Nanobody design against LSM5

The target is the eukaryotic Sm-like protein LSM5: MANNPSQLLPSELIDRCIGSKIWVIMKGDKELVGILKGFDVYVNMVLEDVTEYEITAEGRRVTKLDQILLNGNNIAILVPGGSPEDGE

The starting design is a 124-residue nanobody: QVQLQESGGGLVQAGGSLRLSCTVSGRSVSRESMGWFRQAAGKGREFVAAMNASGSRIYHTDSVKGRFTISKDSAKNTMYLQMNSLKPEDTAVYYCAHLGQPDGSSPFFIVINWGQGTQVTVSS

Predicted structure:
Amino acid sequence: MANNPSQLLPSELIDRCIGSKIWVIMKGDKELVGILKGFDVYVNMVLEDVTEYEITAEGRRVTKLDQILLNGNNIAILVPGGSPEDGE
Amino acid sequence: QVQLQESGGGLVQAGGSLRLSCTVSGRSVSRESMGWFRQAAGKGREFVAAMNASGSRIYHTDSVKGRFTISKDSAKNTMYLQMNSLKPEDTAVYYCAHLGQPDGSSPFFIVINWGQGTQVTVSS
Repeated sequence: MANNPSQLLPSELIDRCIGSKIWVIMKGDKELVGILKGFDVYVNMVLEDVTEYEITAEGRRVTKLDQILLNGNNIAILVPGGSPEDGE
Repeated sequence: QVQLQESGGGLVQAGGSLRLSCTVSGRSVSRESMGWFRQAAGKGREFVAAMNASGSRIYHTDSVKGRFTISKDSAKNTMYLQMNSLKPEDTAVYYCAHLGQPDGSSPFFIVINWGQGTQVTVSS
């Protein structure tokens, strides 16, 4: 059977990221990279091994977090597999 | 799969302007959410701007607000990024991105695929 990512529903793309790194761009100046452990029907997410990037007037602030629950309402863009530091 | 081809990159002096193009094949740009990202040498990829299918919702990073404008031309099946008042820190490879929207009540995008990138270099 052919598996064509462009034919998958976006929710199916998120589901395939469980256990893998995901880059989350928030509404506002924050971004996160972490391992997606799960999500609910509202796309609230549990992430582990999280690196948080905050864009400030003075530059980018980096914070490490062990595990977070991310509110789906604050998400603007999800990037499967992508990472700001992985793109060197 | 949607194919994306960027063009319009080049060398420009600070204060100058460029218009980037992203030609879409396989689907109508008028039915697709699209975005622009960029990556400077030695740094991670960075969000620049995004637009939903209808154009009613536009997102952009604060560092480009008021200087960059995202738009679409359905007749040419092309998305644009008009870049004005360019600064040396805008130097990067710029990528077009095809975006999907997940199910549910959350109005956010997920990146489906990328173009090959076009280099923009802003000299001081």

Numbering runs sequentially along each chain, not by an antibody scheme. All structures and effects described here come from computation rather than experiment.

The nanobody lays CDR3 along a target strand, where its Phe109 and Val111 form backbone hydrogen bonds with target Ala76 and Leu78. Binder Phe108 and Ile110 reach a hydrophobic patch that includes target Pro10, Leu13, Ile14, Val43 and Leu78. Framework residues Phe37, Arg45, Phe47 and Trp114 together cover target Trp23, Ile25, Ile77 and Val79, while binder Gln1 and Arg27 meet target Ser6.

Every edit is made in the binder, and the contact partners named belong to the target. Each candidate is compared with the baseline, the best design up to that point.

1. The candidate combines p.Arg31Ser, p.Ser105Asp, p.Val111Lys and p.Ile112Val. Arg31 and Ser105 have no stable partners, Val111 bonds to Leu78 and rests on Val79, and Ile112 contacts Leu13. It ranks far worse, and no reliable pose emerges. A charged lysine on the hydrophobic strand is a plausible cause, though not an isolated one.

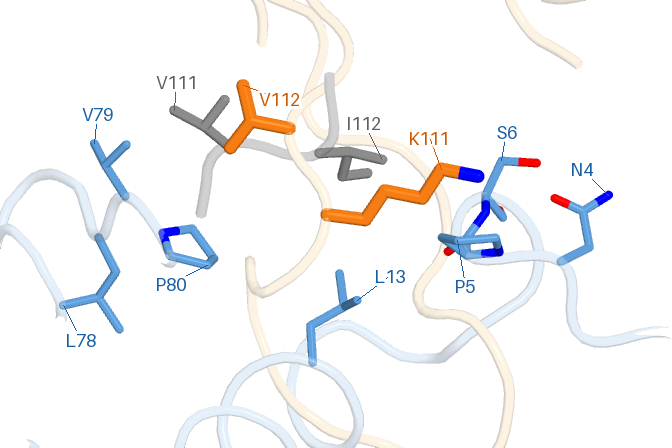
p.Val111Lys and p.Ile112Val overlaid on the baseline pose near target Leu13, Leu78 and Val79, with old side chains gray, new ones orange and target residues blue. Each close-up shows one of several predicted models, with close polar atoms joined by dashes; a bond that most other predictions lack is treated as absent in the text.

2. The edit p.Ser106Pro replaces a CDR3 serine with no lasting target contact. The calculation favors it, and it becomes the baseline. Pro106 has no steady partner either, and binder Gln1 lets go of target Ser6. The contacts do not explain the gain, but proline may restrain the loop in a useful shape.

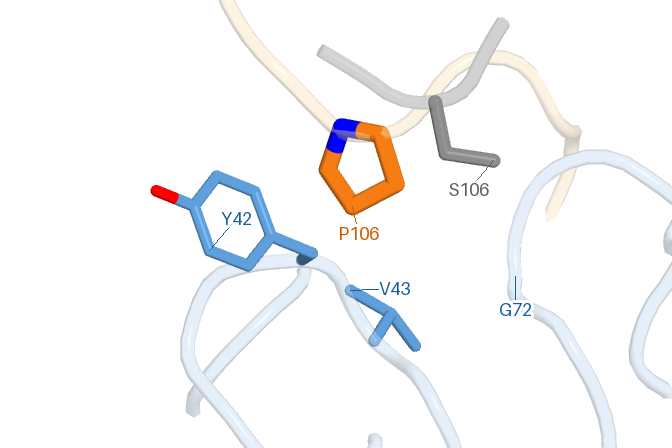
p.Ser106Pro with target Tyr42, Val43 and Gly72.

3. Here p.Pro106Ser comes with p.Phe109Met and p.Val111Asn. Pro106 has no regular contact, while Phe109 and Val111 supply the backbone pairing and Val111 also meets Val79. The candidate scores far below the baseline and cannot be placed with confidence. Undoing the proline may contribute, as may putting a polar amide where valine met a hydrophobic surface.

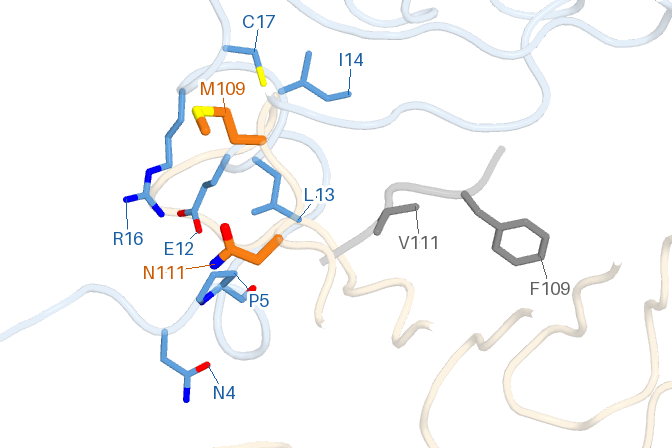
p.Phe109Met and p.Val111Asn overlaid on the baseline pose near target Leu13, Ile14 and Arg16.

4. The edit p.Phe109Leu changes a residue whose backbone bonds to Ala76 and Leu78. It ranks about level with the baseline and is not kept. Leu109 makes the same bonds, which suggests that the main chain does the work here and the aromatic ring is dispensable.

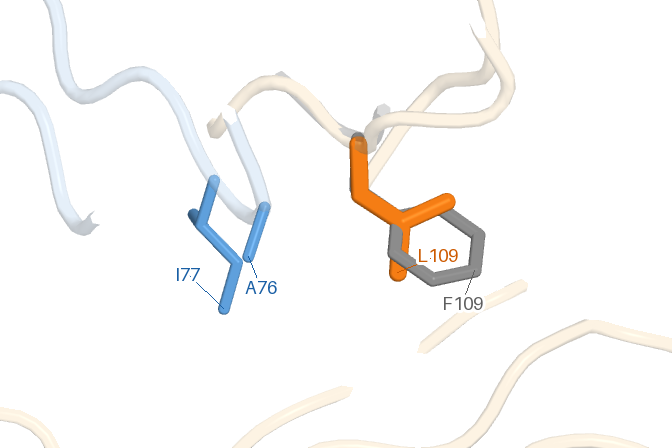
p.Phe109Leu with target Ala76 and Ile77.

5. In CDR1, p.Glu32Asn removes a charge that has no steady partner. The edit is computed to be unfavorable. Asn32 also stays off the target, yet the pose shifts. No direct contact accounts for the loss.

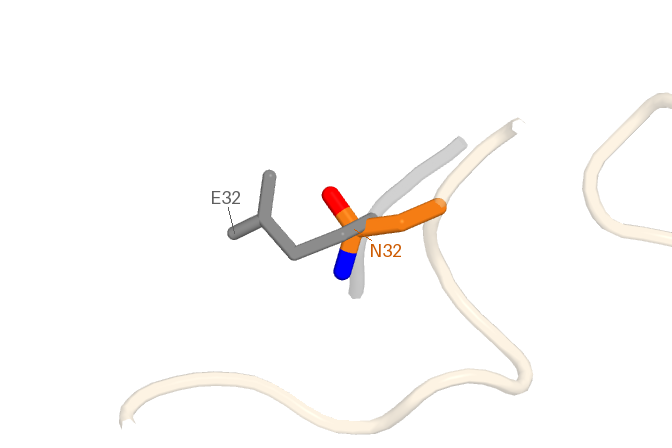
p.Glu32Asn, with no target residue close enough to draw.

6. This candidate carries p.Pro102Gln, p.Ser105Phe, p.Pro106Glu and p.Phe109Leu. Pro102 lies against Pro10, Ser105 grazes it, Pro106 has no stable partner, and Phe109 pairs with the strand. It ranks better, and all four edits enter the baseline. In a shifted pose, Gln102 contacts Pro10 and Val43 and hydrogen-bonds to the Ser11 backbone. Glu106 forms a salt bridge with target Lys27 and leans on Asn73, which Phe105 brushes. Leu109 keeps the pairing. The new polar contacts may outweigh any restraint lost with the prolines, but the credit belongs to the group.

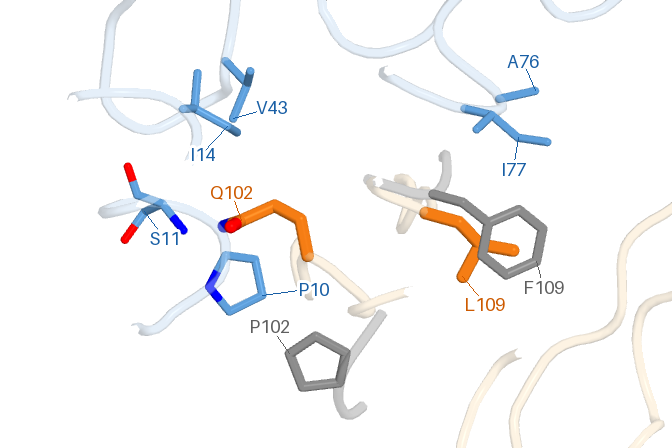
p.Pro102Gln and p.Phe109Leu, with the old binder overlaid on the new pose, near target Pro10, Ser11, Val43 and Ala76.

7. The edits are p.Gly100Phe, p.Gln101Ile, p.Gln102Met and p.Phe108Trp. Gly100 and Gln101 skim Pro10, Gln102 holds Pro10, Ser11 and Val43, and Phe108 sits among Ile14, Val43, Ile75, Ala76 and Leu78. The calculation strongly disfavors the set and finds no dependable pose. Tryptophan may overfill the pocket, or the loop may need glycine's flexibility.

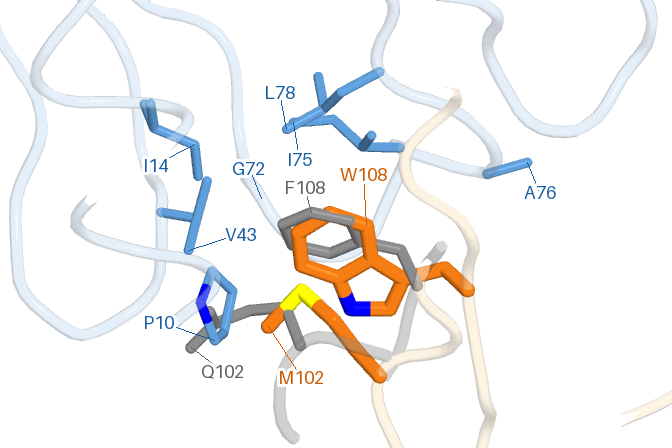
p.Phe108Trp and p.Gln102Met with target Pro10, Ile14, Val43 and Leu78.

8. With p.Val111Ala, the residue that bonds to Leu78 and packs against Val79 loses two methyl groups. This ranks far worse, leaving no credible pose. Alanine can still make backbone bonds, so the side chain appears essential. Valine's branched shape probably both favors an extended strand and fills the space against Val79.

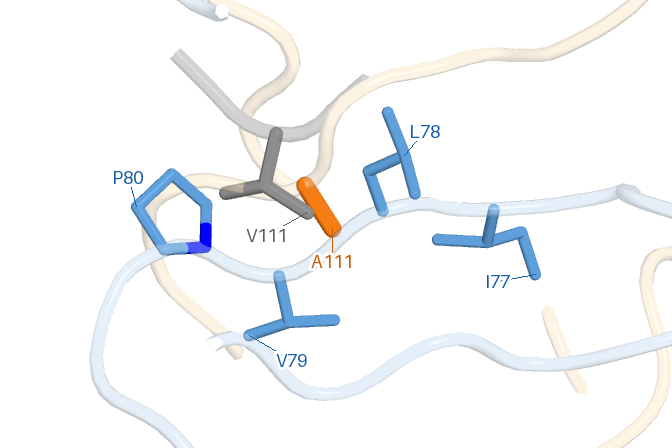
p.Val111Ala with target Ile77, Leu78, Val79 and Pro80.

9. The candidate joins p.Ala50Val and p.Tyr59Arg in CDR2 to p.Glu106Leu and p.Phe108Thr. Ala50 grazes Ile77, Tyr59 rests on Ala76, Glu106 engages Lys27 and Asn73, and Phe108 fills its pocket. It scores far below the baseline. Val50, Arg59 and Leu106 find no steady partners. Thr108 hydrogen-bonds to the Ile75 backbone but packs only against Ile75 and Leu78. The pose moves, and binder Phe37 trades Trp23, Ile25 and Val79 for Ile77. The new hydrogen bond probably cannot repay the lost packing and salt bridge.

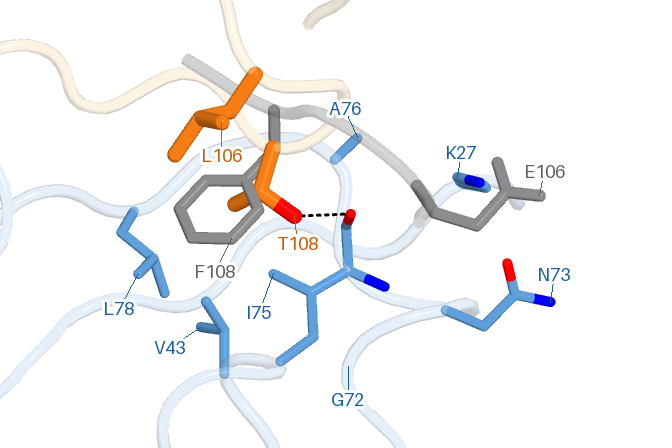
p.Phe108Thr and p.Glu106Leu with target Lys27, Asn73, Ile75 and Leu78.

10. Next come p.Tyr59Asn, p.Gln102Glu, p.Phe105Leu and p.Val111Ser. The old residues contact Ala76, the Pro10 region, Asn73 (faintly), and Leu78 and Val79, respectively. The combination is computed to be highly unfavorable, with no trustworthy pose. Since alanine is not tolerated at 111, a small polar serine could be enough to explain this.

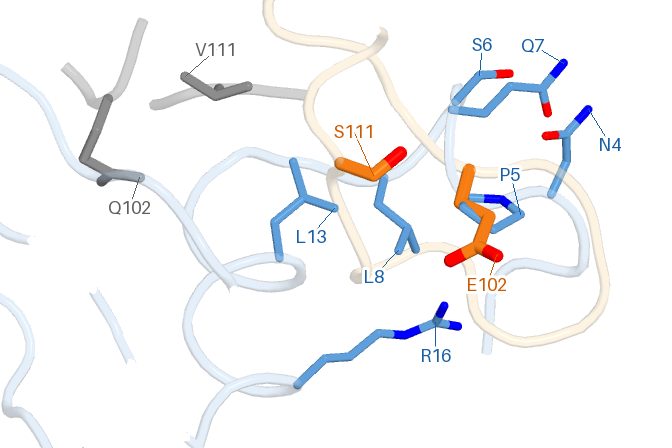
p.Val111Ser and p.Gln102Glu overlaid on the baseline pose near target Pro5, Ser6 and Leu13.

11. This candidate has p.Arg27Gly, p.Gly100Leu, p.Phe105Ala and p.Leu109Val. The first three positions lightly touch Ser6, Pro10 and Asn73, respectively, and Leu109 pairs with the strand. It ranks far worse, and its placement is uncertain. Valine usually suits strands, so losing Gly100, as in candidate 7, is one suspect, though neither candidate isolates it.

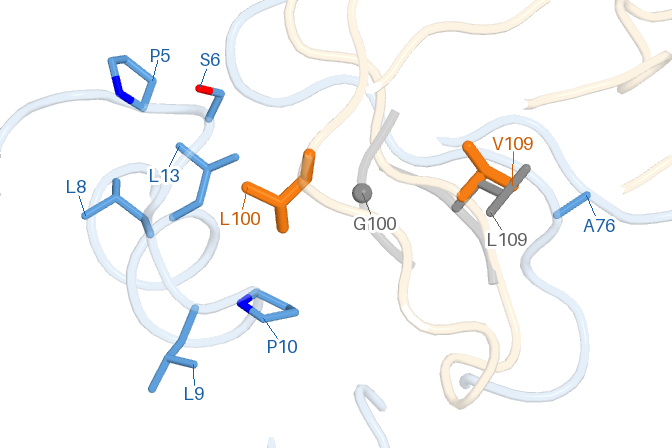
p.Leu109Val and p.Gly100Leu with target Leu9, Pro10, Leu13 and Ala76.

12. The edits p.Arg27Gln, p.Tyr59Phe, p.Ile110Val and p.Ile112Phe come together. Arg27 grazes Ser6, Tyr59 contacts Ala76, Ile110 spans Pro10, Leu13, Ile14, Leu78 and Pro80, and Ile112 brushes Leu13. The set is heavily disfavored by the calculation. Gln27 and Phe59 have no stable contacts, while Val110 and Phe112 both settle on Leu13 and Pro80. The pose shifts, and binder Phe37 again exchanges its usual partners for Ile77. Added bulk at 112 seems not to replace isoleucine's reach at 110.

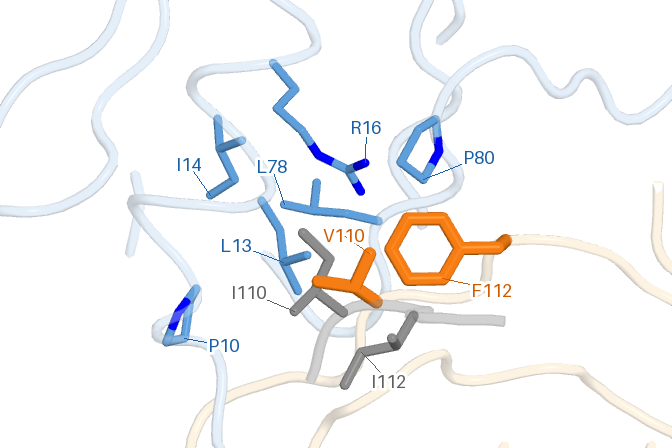
p.Ile110Val and p.Ile112Phe with target Pro10, Leu13, Ile14 and Pro80.

13. The candidate combines p.Phe105Asn, p.Glu106Pro and p.Ile112Val. Phe105 skims Asn73, Glu106 meets Lys27 and Asn73, and Ile112 just reaches Leu13. It scores above the baseline and replaces it. Pro106 now packs against Tyr42, Val43 and Gly72, Asn105 lightly touches Val41, Tyr42 and Asn73, and Val112 rests on Pro5 and Ser6. Binder Gly44 gains a backbone bond with Pro84, and Phe108 exchanges Ile75 for Pro10, while Gln102 releases Ser11 and Val43. Broader packing may be worth more than the salt bridge, though the edits cannot be separated.

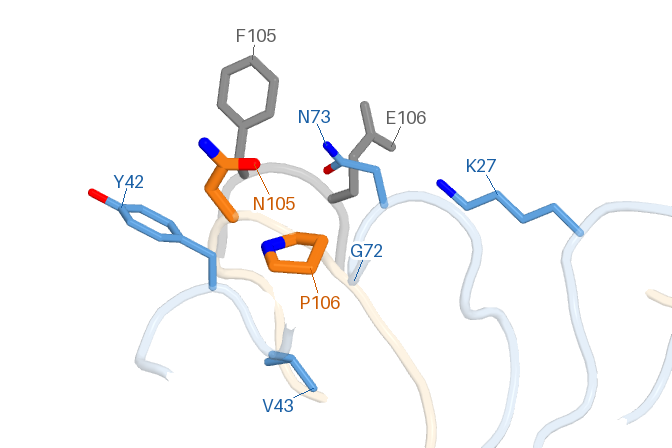
p.Glu106Pro and p.Phe105Asn with target Lys27, Tyr42, Val43, Gly72 and Asn73.

14. Here the edits are p.Asn105Gly, p.Pro106Asp and p.Leu109Pro. Asn105 and Pro106 lie by Tyr42 and its neighbors, and Leu109 bonds to Ala76 and Leu78. The candidate ranks far worse, without a convincing pose. Proline has no backbone NH to donate, so at 109 it probably breaks the strand pairing. The packing of Pro106 is also given up.

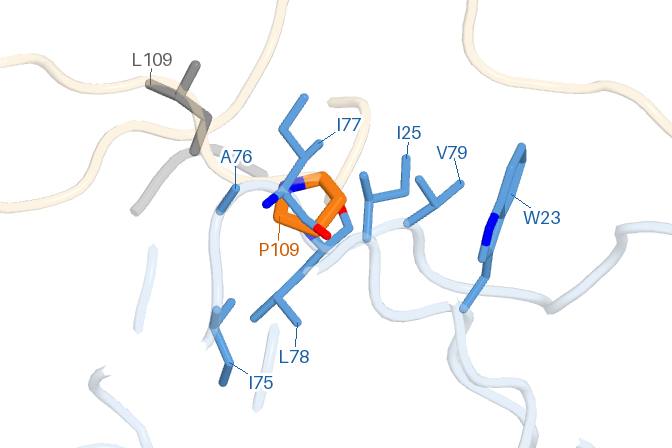
p.Leu109Pro overlaid on the baseline pose near target Ala76, Ile77 and Leu78.

15. The edit p.Phe108Ile replaces the ring that contacts Pro10, Ile14, Val43 and Leu78. The calculation disfavors it. Ile108 keeps Val43 and Leu78 and adds Ile75, but misses Pro10 and Ile14. Binder Gln102 regains its Ser11 bond, while Gly44 loses Pro84 and Pro106 loses Tyr42. Isoleucine seems too short to bridge the helix and strand sides of the pocket.

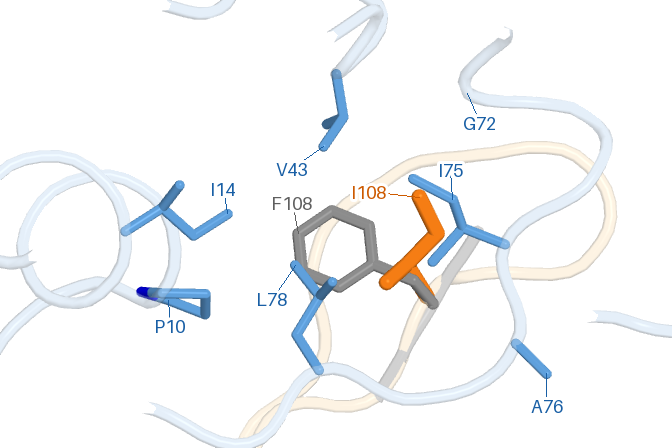
p.Phe108Ile with target Pro10, Ile14, Val43, Ile75 and Leu78.

16. This candidate carries p.Glu32Asn, p.Ser33Asn, p.Gln102Glu and p.Gly104Asp. Of the old residues, only Gln102 has a steady partner, Pro10. It scores far below the baseline. None of the new residues holds the target, and binder Arg27, Gly44 and Arg45 lose hydrogen bonds to Ser6, Pro84 and Ser83, despite extra packing by Pro106 and Phe108. Two unpaired acids may disturb CDR3, and Asn32 is already unfavorable alone in candidate 5.

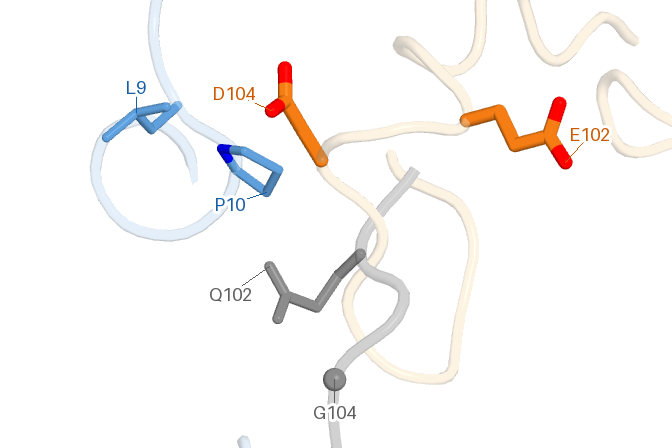
p.Gln102Glu and p.Gly104Asp, with the old binder overlaid on the new pose, near target Leu9 and Pro10.

17. The edit p.Gln101Met alters a residue that only grazes Pro10. It is computed to be strongly unfavorable. Met101 touches Pro10 just as faintly. Binder Phe108 adds Ile75 and Ala76, but Arg27 and Arg45 lose their hydrogen bonds and Phe47 leaves Trp23. The local contact does not explain so large a drop; glutamine may help shape the loop.

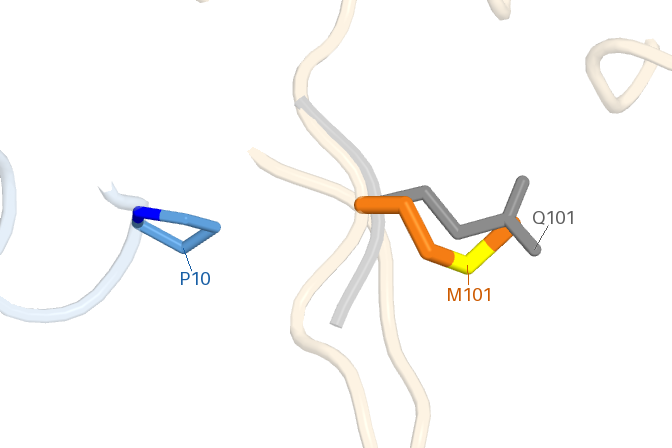
p.Gln101Met with target Pro10.

18. The edits are p.Pro106Thr, p.Val111Trp and p.Asn113Leu. Pro106 lies on Tyr42, Val43 and Gly72, Val111 holds Leu78 and Val79, and Asn113 brushes Ser6. The candidate ranks far worse and yields no reliable pose. Tryptophan may be too large for position 111, which would fit a site sized closely to valine, but the other edits could contribute.

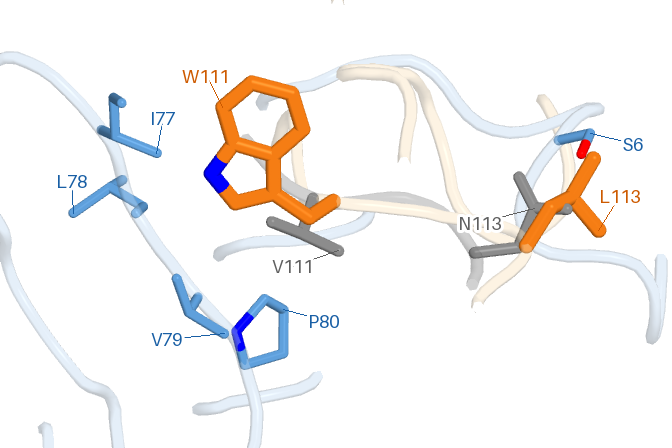
p.Val111Trp and p.Asn113Leu overlaid on the baseline pose near target Ser6, Leu78 and Val79.

19. The candidate combines p.Pro107Asp, p.Leu109Lys and p.Ile110Leu. Pro107 skims Ile75, Leu109 pairs with the strand, and Ile110 contacts Pro10, Leu13, Leu78 and Pro80. The calculation strongly disfavors it, and the pose is unresolved. Two new charges beside a hydrophobic surface, along with the loss of isoleucine's strand-favoring shape, are plausible causes.

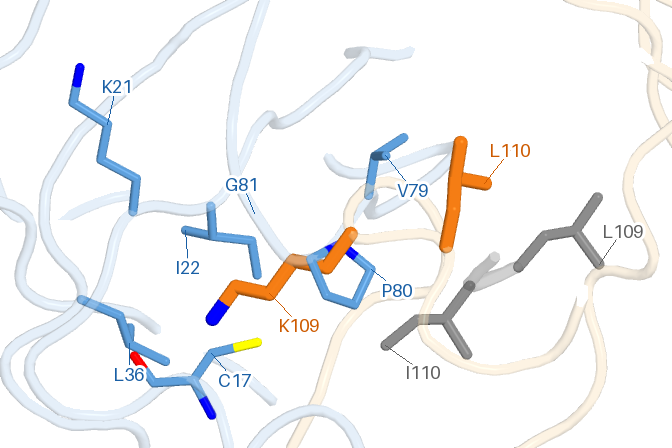
p.Ile110Leu and p.Leu109Lys overlaid on the baseline pose near target Ile22, Val79 and Pro80.

The best design overall is candidate 13, which ranks far better than the start and has a confidently predicted interface. Its net edits are p.Pro102Gln, p.Ser105Asn, p.Ser106Pro, p.Phe109Leu and p.Ile112Val.

Its sequence is: QVQLQESGGGLVQAGGSLRLSCTVSGRSVSRESMGWFRQAAGKGREFVAAMNASGSRIYHTDSVKGRFTISKDSAKNTMYLQMNSLKPEDTAVYYCAHLGQQDGNPPFLIVVNWGQGTQVTVSS

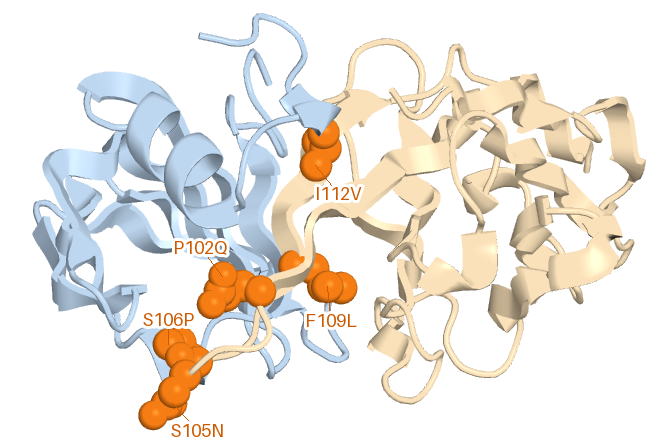
The final complex, with the target pale blue, the binder pale orange and the side chains that differ from the start as orange spheres.

The predictions favor a binder that pairs its backbone with target Ala76 and Leu78 and packs hydrophobic side chains on both sides of that strand. On the binder, position 109 accepts leucine or phenylalanine, whereas 111 is best left as valine against target Val79. Phenylalanine at 108 and isoleucine at 110 cover the patch around target Pro10, Leu13, Ile14 and Leu78. Framework Phe37, Phe47 and Trp114 supply aromatic cover for target Trp23, Ile25, Ile77 and Val79.

Improvements come from the flanking CDR3 positions. Proline at 106 is favored on its own and, in the final design, meets target Tyr42, Val43 and Gly72. Gln102, Asn105 and Val112 are supported only as parts of groups.

The predictions argue against shrinking binder position 108 or 111 and, less directly, against enlarging them, replacing Gly100, or putting charge or proline into the paired strand. They also favor keeping binder Glu32 and Gln101, where edits cost rank despite little or no contact with the target.